User: A lysine on a helix of the target, the enamine deaminase RidA from Chloroflexota, sits among aromatic and acidic side chains from this nanobody.

Target: MELEHINPVNICPAPGYSHVVKAGNTVYIAGQVGRKPDGSLAGLDVESQTDQIFKNLIAALESVGGGLENLVKTMVYVTDATHLAGFKKVRDKYLTGNLPAQTGVIVKLGTPEFKIEIEAIAFIP

Starting nanobody: QVQLVESGGGLVQPGRSLRLSCAASGYDISKRYAAWYRQAPGKQRELVASIWYDGDTYYADSVKGRFTISRDNGKNTVYLQMNSLKPEDTAVYYCNVASGRYWGQGTQVTVSS

A model of the two together, with the target as the first chain:
Amino acid sequence: MELEHINPVNICPAPGYSHVVKAGNTVYIAGQVGRKPDGSLAGLDVESQTDQIFKNLIAALESVGGGLENLVKTMVYVTDATHLAGFKKVRDKYLTGNLPAQTGVIVKLGTPEFKIEIEAIAFIP
Amino acid sequence: QVQLVESGGGLVQPGRSLRLSCAASGYDISKRYAAWYRQAPGKQRELVASIWYDGDTYYADSVKGRFTISRDNGKNTVYLQMNSLKPEDTAVYYCNVASGRYWGQGTQVTVSS
């Protein structure tokens, strides 16, 4: 099994882990937060953060030759139930066609300004 | 097979303009991430400008207001318009698409009086 560890050039650097690990045809994508490549927050609202997360997911997938159509599973972590509507609104702009499996939970995140984090698994045949 | 061909570099005087082109083949740049990086002698490669699939752009502070990134989907080409060039802009400029997956071979820009 080939393992590739990749940190896309346009995602905020991740000291201590890889943003992307490709194991054969399976791609594991570390939890993405609403940070731009320079590390700054895309906005304080959940919609701005979710939009940046999808940009980061696309960058992760492009770095291994894939796209959003290759997502098979997402794990969505929100800090409050009131963020779910904004998340869904943005998600529905990005994810169309064959949709990935999804888990959504309410949790605390490591930094108070983060309202949402999404980790993902993809498959590239 | 993806190929990126940069052109438009050269030797120019300070204050002048250049337009760099990155023609892509084997990869459709429409509504996709593209970026220009540069590397000066003895320095690490740095991001200059990027354009995202939704049209959002980013510019390094050192070039903001002077450089403009754009793309022409009909020609499958990414551009960097460089105005008010300074000696510190001297570098090899690299085109990048697919979030670091594909890189051009670079074009030299030299700004010298």

How do they meet?

Reply: Numbering each chain sequentially, that lysine is target K55, and it faces CDR2. CDR3 reaches target N10, A59 and E62 through G65. These structures and outcomes are all computed, so experiments might tell a different story.

User: Each round mutates the current lead, the best nanobody so far. What does W52T+G100Y do?

Reply: W52 rests against target N10, P37 and K55, while G100 grazes target V9. The calculation strongly disfavors the pair and finds no reliable binding arrangement. Losing the broad ring or crowding CDR3 could be responsible.

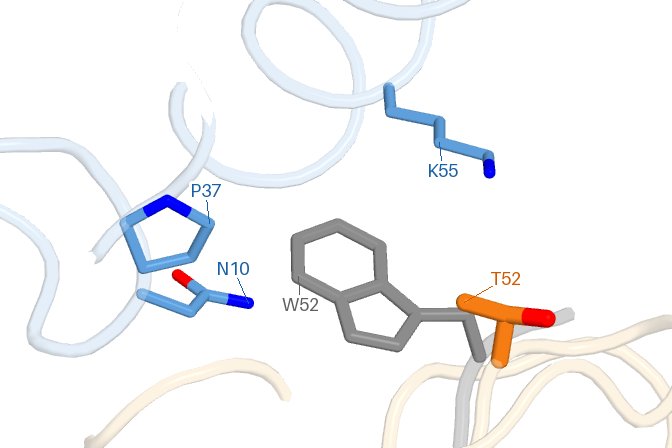
W52T is overlaid on the earlier pose, with the old side chain gray, the new one orange, and target N10, P37 and K55 blue. These views use one predicted model apiece and draw its polar contacts as dashes; the text follows the consensus of the predictions, so the two can differ.

User: What about A98N, in CDR3?

Reply: A98 lightly brushes target E62 and S63. Asparagine is heavily disfavored, with no dependable placement of the nanobody, perhaps because space here is tight.

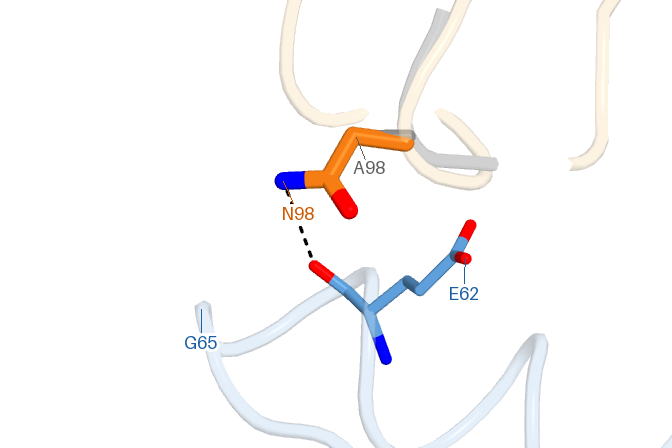
A98N is shown with target E62 and G65.

User: And D56T+G100L?

Reply: D56 forms a salt bridge with target K55, and G100 skims target V9. This round is also strongly disfavored, leaving the binding geometry uncertain. Lost charge and added bulk are both plausible causes.

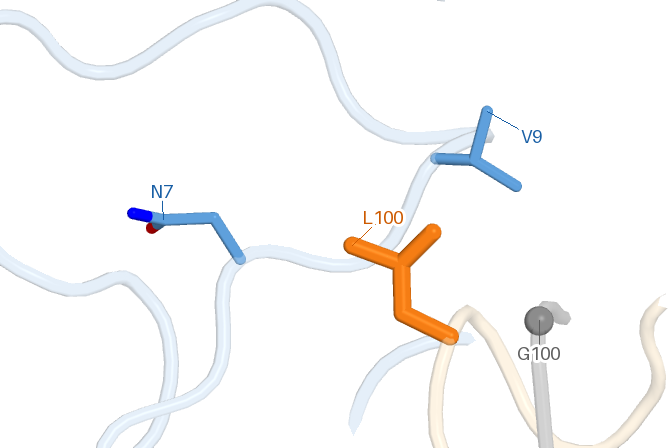
G100L appears with target N7 and V9.

User: How does A98L fare?

Reply: The alanine just reaches target E62 and S63. Leucine is disfavored by a wide margin, and no convincing complex emerges. With polar and nonpolar replacements faring alike, size looks like the problem.

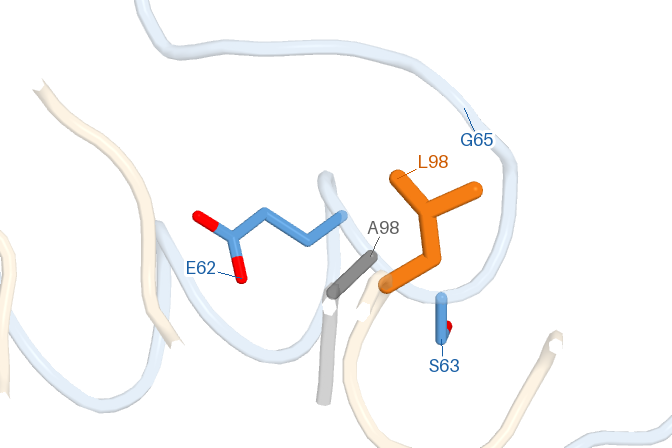
A98L is drawn with target E62, S63 and G65.

User: What happens with R32N+Y53K?

Reply: R32, in CDR1, grazes target E62, and Y53 lies against target K55 and I58. The calculation disfavors this combination. Its placement is unresolved, though a new lysine might be repelled by target K55.

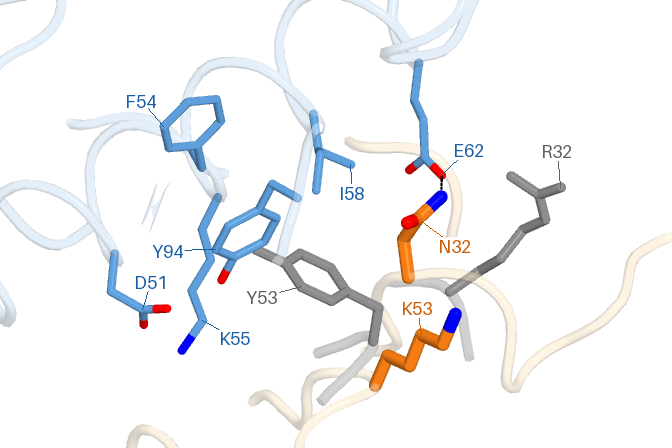
R32N+Y53K is shown with target residues including K55, I58 and E62.

User: And Y53H alone?

Reply: It replaces the tyrosine lying on target K55 and I58. Histidine is favored by the calculation and enters the current lead. It keeps those contacts and adds target Y94, suggesting that a smaller ring fits this spot better.

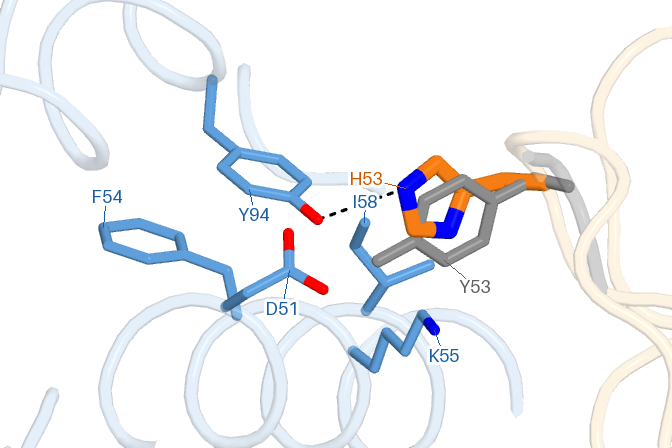
Y53H appears with target residues including K55, I58 and Y94.

User: What about T57L+Y58D, further along CDR2?

Reply: T57 has no persistent target contact, and Y58 only brushes target K36, Q52 and K55. The pair is favored, so both mutations carry forward. Neither new residue holds a contact that would explain this, although extra negative charge may suit the nearby target lysines.

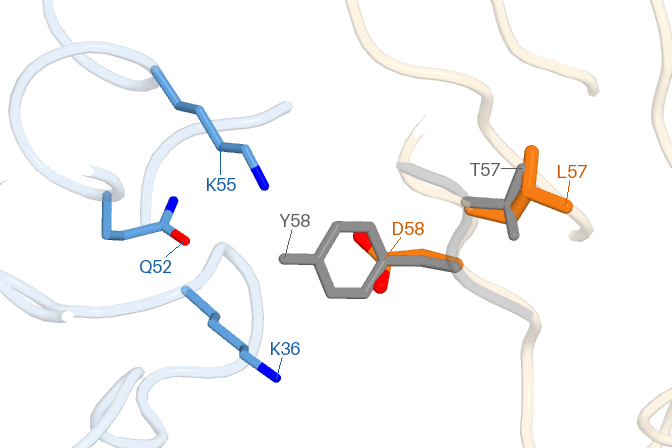
T57L+Y58D is drawn with target K36, Q52 and K55.

User: How about R32T+D56E?

Reply: R32 skims target E62, while D56 lies against target K55 in a salt bridge. The calculation is essentially indifferent, and the current lead stays. T32 hydrogen-bonds to target E62 and E56 retains the bridge, so either acid seems workable at 56.

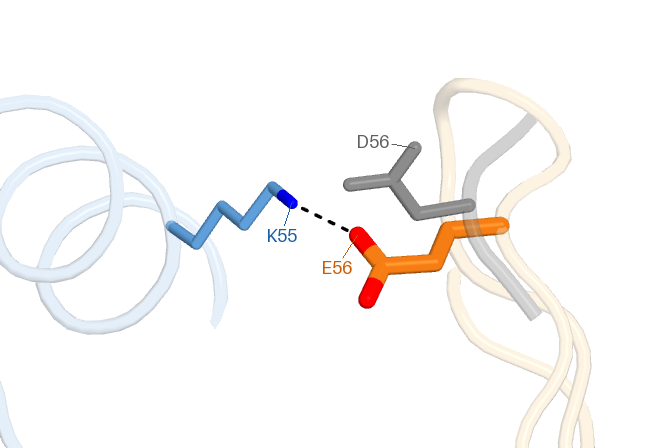
D56E is shown with target K55.

User: What does S99P do?

Reply: S99 hydrogen-bonds to target N10 and E62 and rests on target A59. Proline is sharply disfavored, with no trustworthy arrangement. It removes the hydroxyl and backbone NH and constrains the loop, any of which could matter.

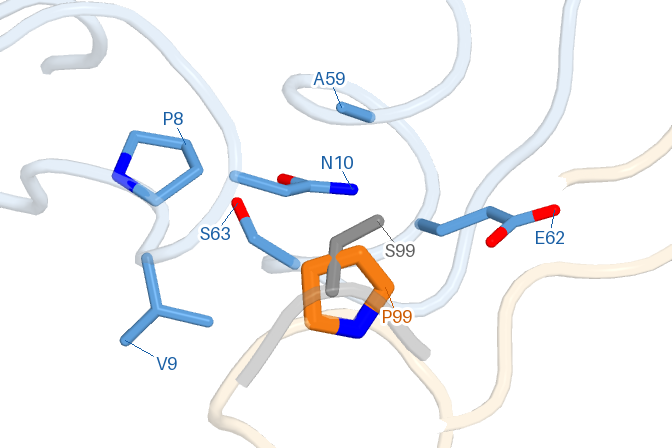
S99P appears with target residues including N10, A59 and E62.

User: And A98H?

Reply: In the current lead, A98 sits against target E62. The calculation strongly disfavors histidine. H98 touches target E62 and G65, binder H53 and the S99 backbone gain hydrogen bonds to target Y94 and E62 respectively, and binder W103 meets target V9. However, binder R101 loses its packing against target S63 and V64, so the bulk may displace CDR3.

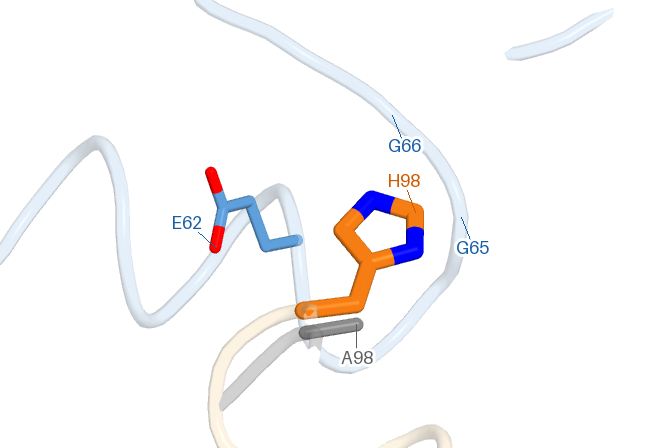
A98H is drawn with target E62, G65 and G66.

User: What comes of R32K+D54Y?

Reply: R32 grazes target E62, and D54 forms a salt bridge with target K55 while near the like-charged target D51. The pair is heavily disfavored. K32 still grazes its neighbor, while Y54 hydrogen-bonds to the target's K93 backbone and leans on its Y94. The bridge disappears, as does binder H53's packing against target K55, and those losses probably outweigh the gains.

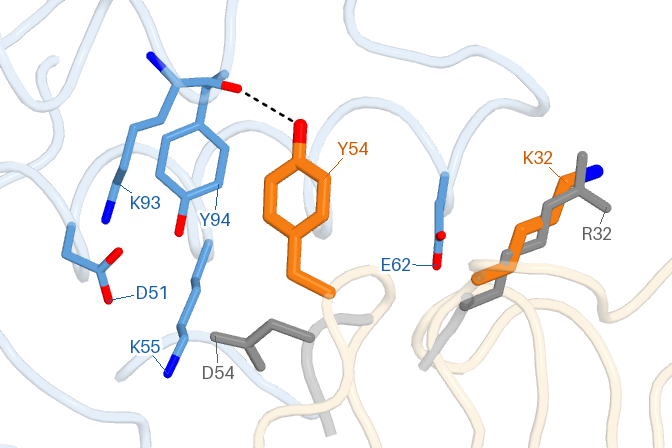
R32K+D54Y is shown with target D51, K55, E62, K93 and Y94.

User: And D54G by itself?

Reply: The aspartate pairs with target K55, close to target D51. Glycine is disfavored by the calculation. It makes no lasting contact, and binder H53 comes off target K55. The aspartate's attraction apparently outweighs its repulsion.

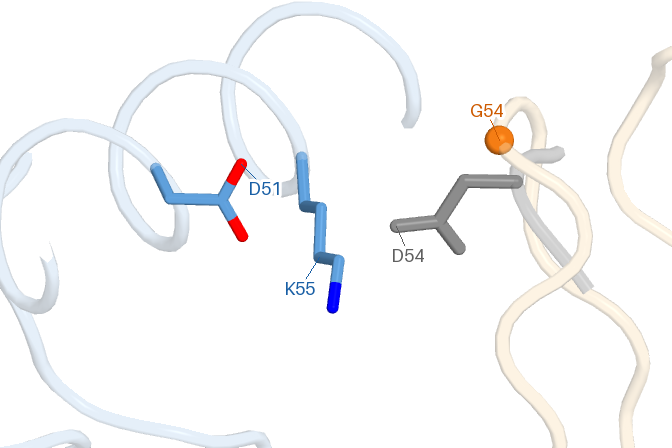
D54G appears with target D51 and K55.

User: What about D54N+D56H?

Reply: Both aspartates bridge to target K55. Replacing them is strongly disfavored, and the nanobody cannot be placed reliably, plausibly because that lysine loses its acidic partners.

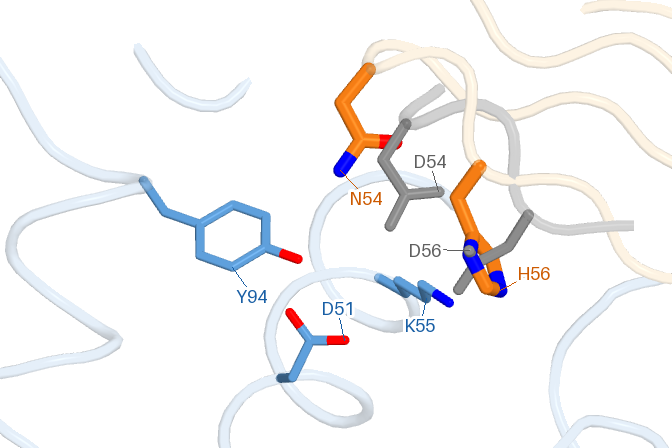
D54N+D56H is drawn with target D51, K55 and Y94.

User: How does W52G+H53W fare?

Reply: W52 covers target N10, P37 and K55, while H53 meets target K55, I58 and Y94. This round is disfavored by a large margin, with no clear binding geometry. A gap at 52 or crowding at 53 could explain it.

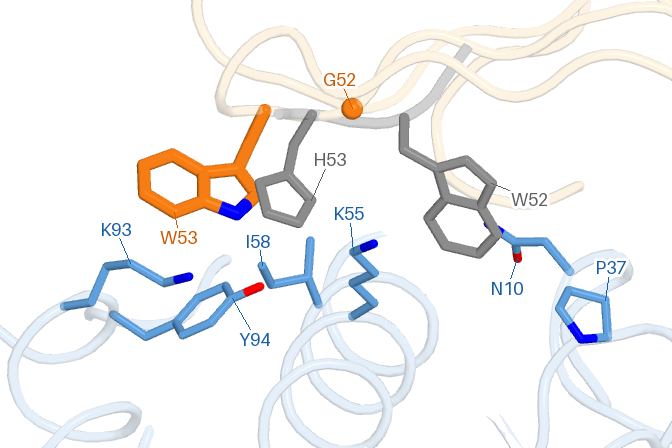
W52G+H53W is shown with target residues including N10, P37, K55 and I58.

User: And A98G?

Reply: A98 rests against target E62. The calculation favors glycine, which joins the current lead. G98 only skims target E62 and S63. Since every larger residue tried here does worse, it may give CDR3 room or flexibility to settle.

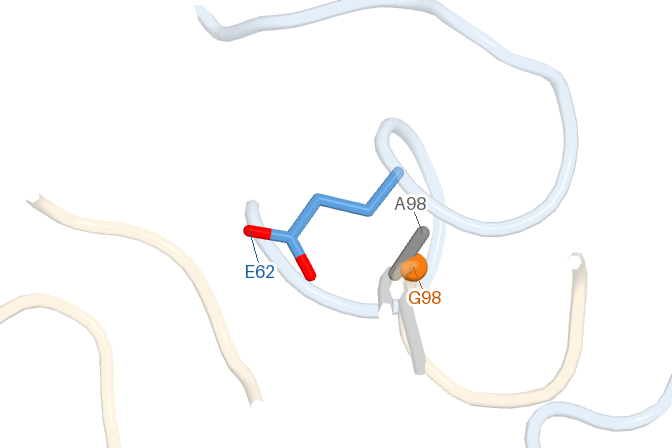
A98G appears with target E62.

User: What happens with D54Y+G98L?

Reply: D54 bridges to target K55, and G98 brushes target E62 and S63. Together the mutations are heavily disfavored, yielding no credible complex. Earlier rounds suggest both lost charge and crowding contribute.

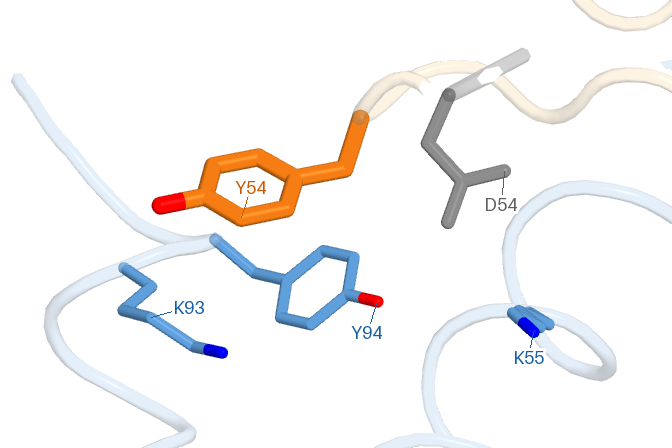
D54Y is drawn with target K55, K93 and Y94.

User: How about H53F+D58N?

Reply: H53 now touches target K55 and I58, while D58 has no regular partner. The pair is disfavored. F53 keeps those contacts and adds target Y94, N58 stays unengaged, and binder D54 is no longer close to target D51. These contacts do not explain the setback.

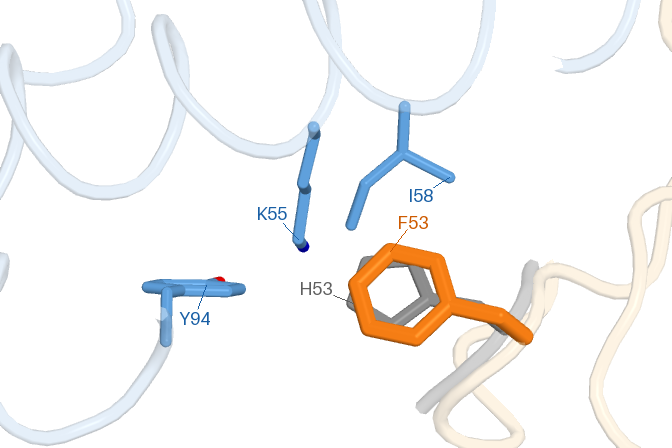
H53F is shown with target K55, I58 and Y94.

User: What does D54T do?

Reply: D54 pairs with target K55 near target D51. Threonine is strongly disfavored by the calculation. It touches the lysine without forming a salt bridge, again suggesting that charge matters here.

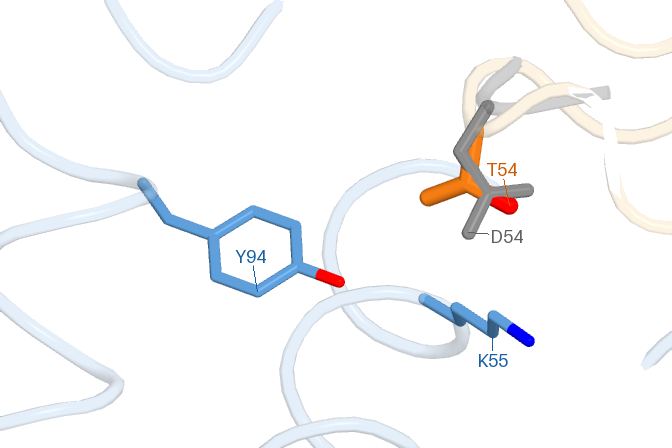
D54T appears with target K55 and Y94.

User: And G100Y alone?

Reply: G100 just reaches target V9. The calculation sharply disfavors tyrosine and settles on no dependable arrangement. The loop may lack room for the ring, or need a backbone shape that glycine allows.

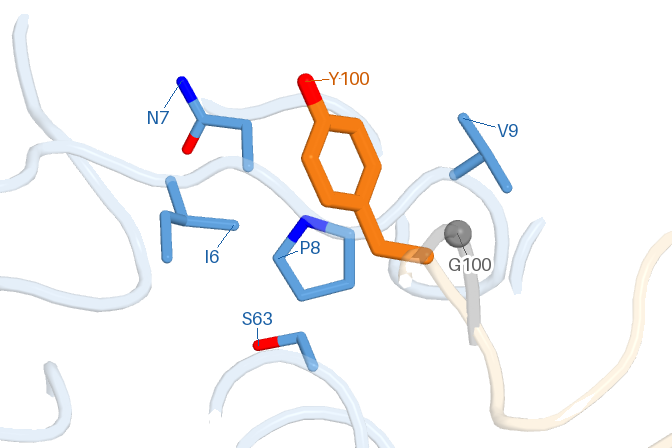
G100Y is drawn with target I6, N7, P8, V9 and S63.

User: Which design comes out best, and what does this target want?

Reply: The best carries Y53H+T57L+Y58D+A98G. It is strongly favored over the start, with moderate confidence in its predicted interface.

Final nanobody: QVQLVESGGGLVQPGRSLRLSCAASGYDISKRYAAWYRQAPGKQRELVASIWHDGDLDYADSVKGRFTISRDNGKNTVYLQMNSLKPEDTAVYYCNVGSGRYWGQGTQVTVSS

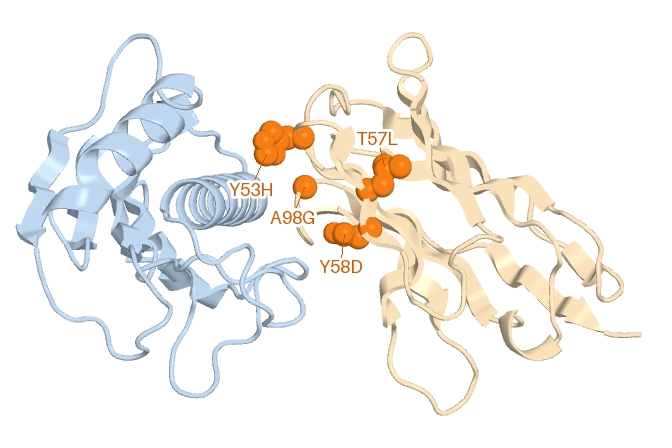
The final complex shows the target in pale blue and the binder in pale orange, with side chains that differ from the start as orange spheres.

The predictions favor surrounding target K55 with acids and rings: aspartate at binder 54, an acid at 56, tryptophan at 52 and a compact histidine at 53. Single mutations support the choices at 53 and 54, whereas 52 and 56 change only in combinations. Binder L57 and D58 are favored as a pair, without lasting contacts.

In CDR3, the predictions favor a hydrogen-bonding S99 between glycines at 98 and 100, with R101 lying along target S63 to G65. Binder Y33 and Y37 meet target N10 and V9 respectively, although they, like R101, are never varied. For predicted binding, avoid bulk at binder 98 or 100, proline at 99 and loss of the negative charge at 54, even when a replacement offers new contacts.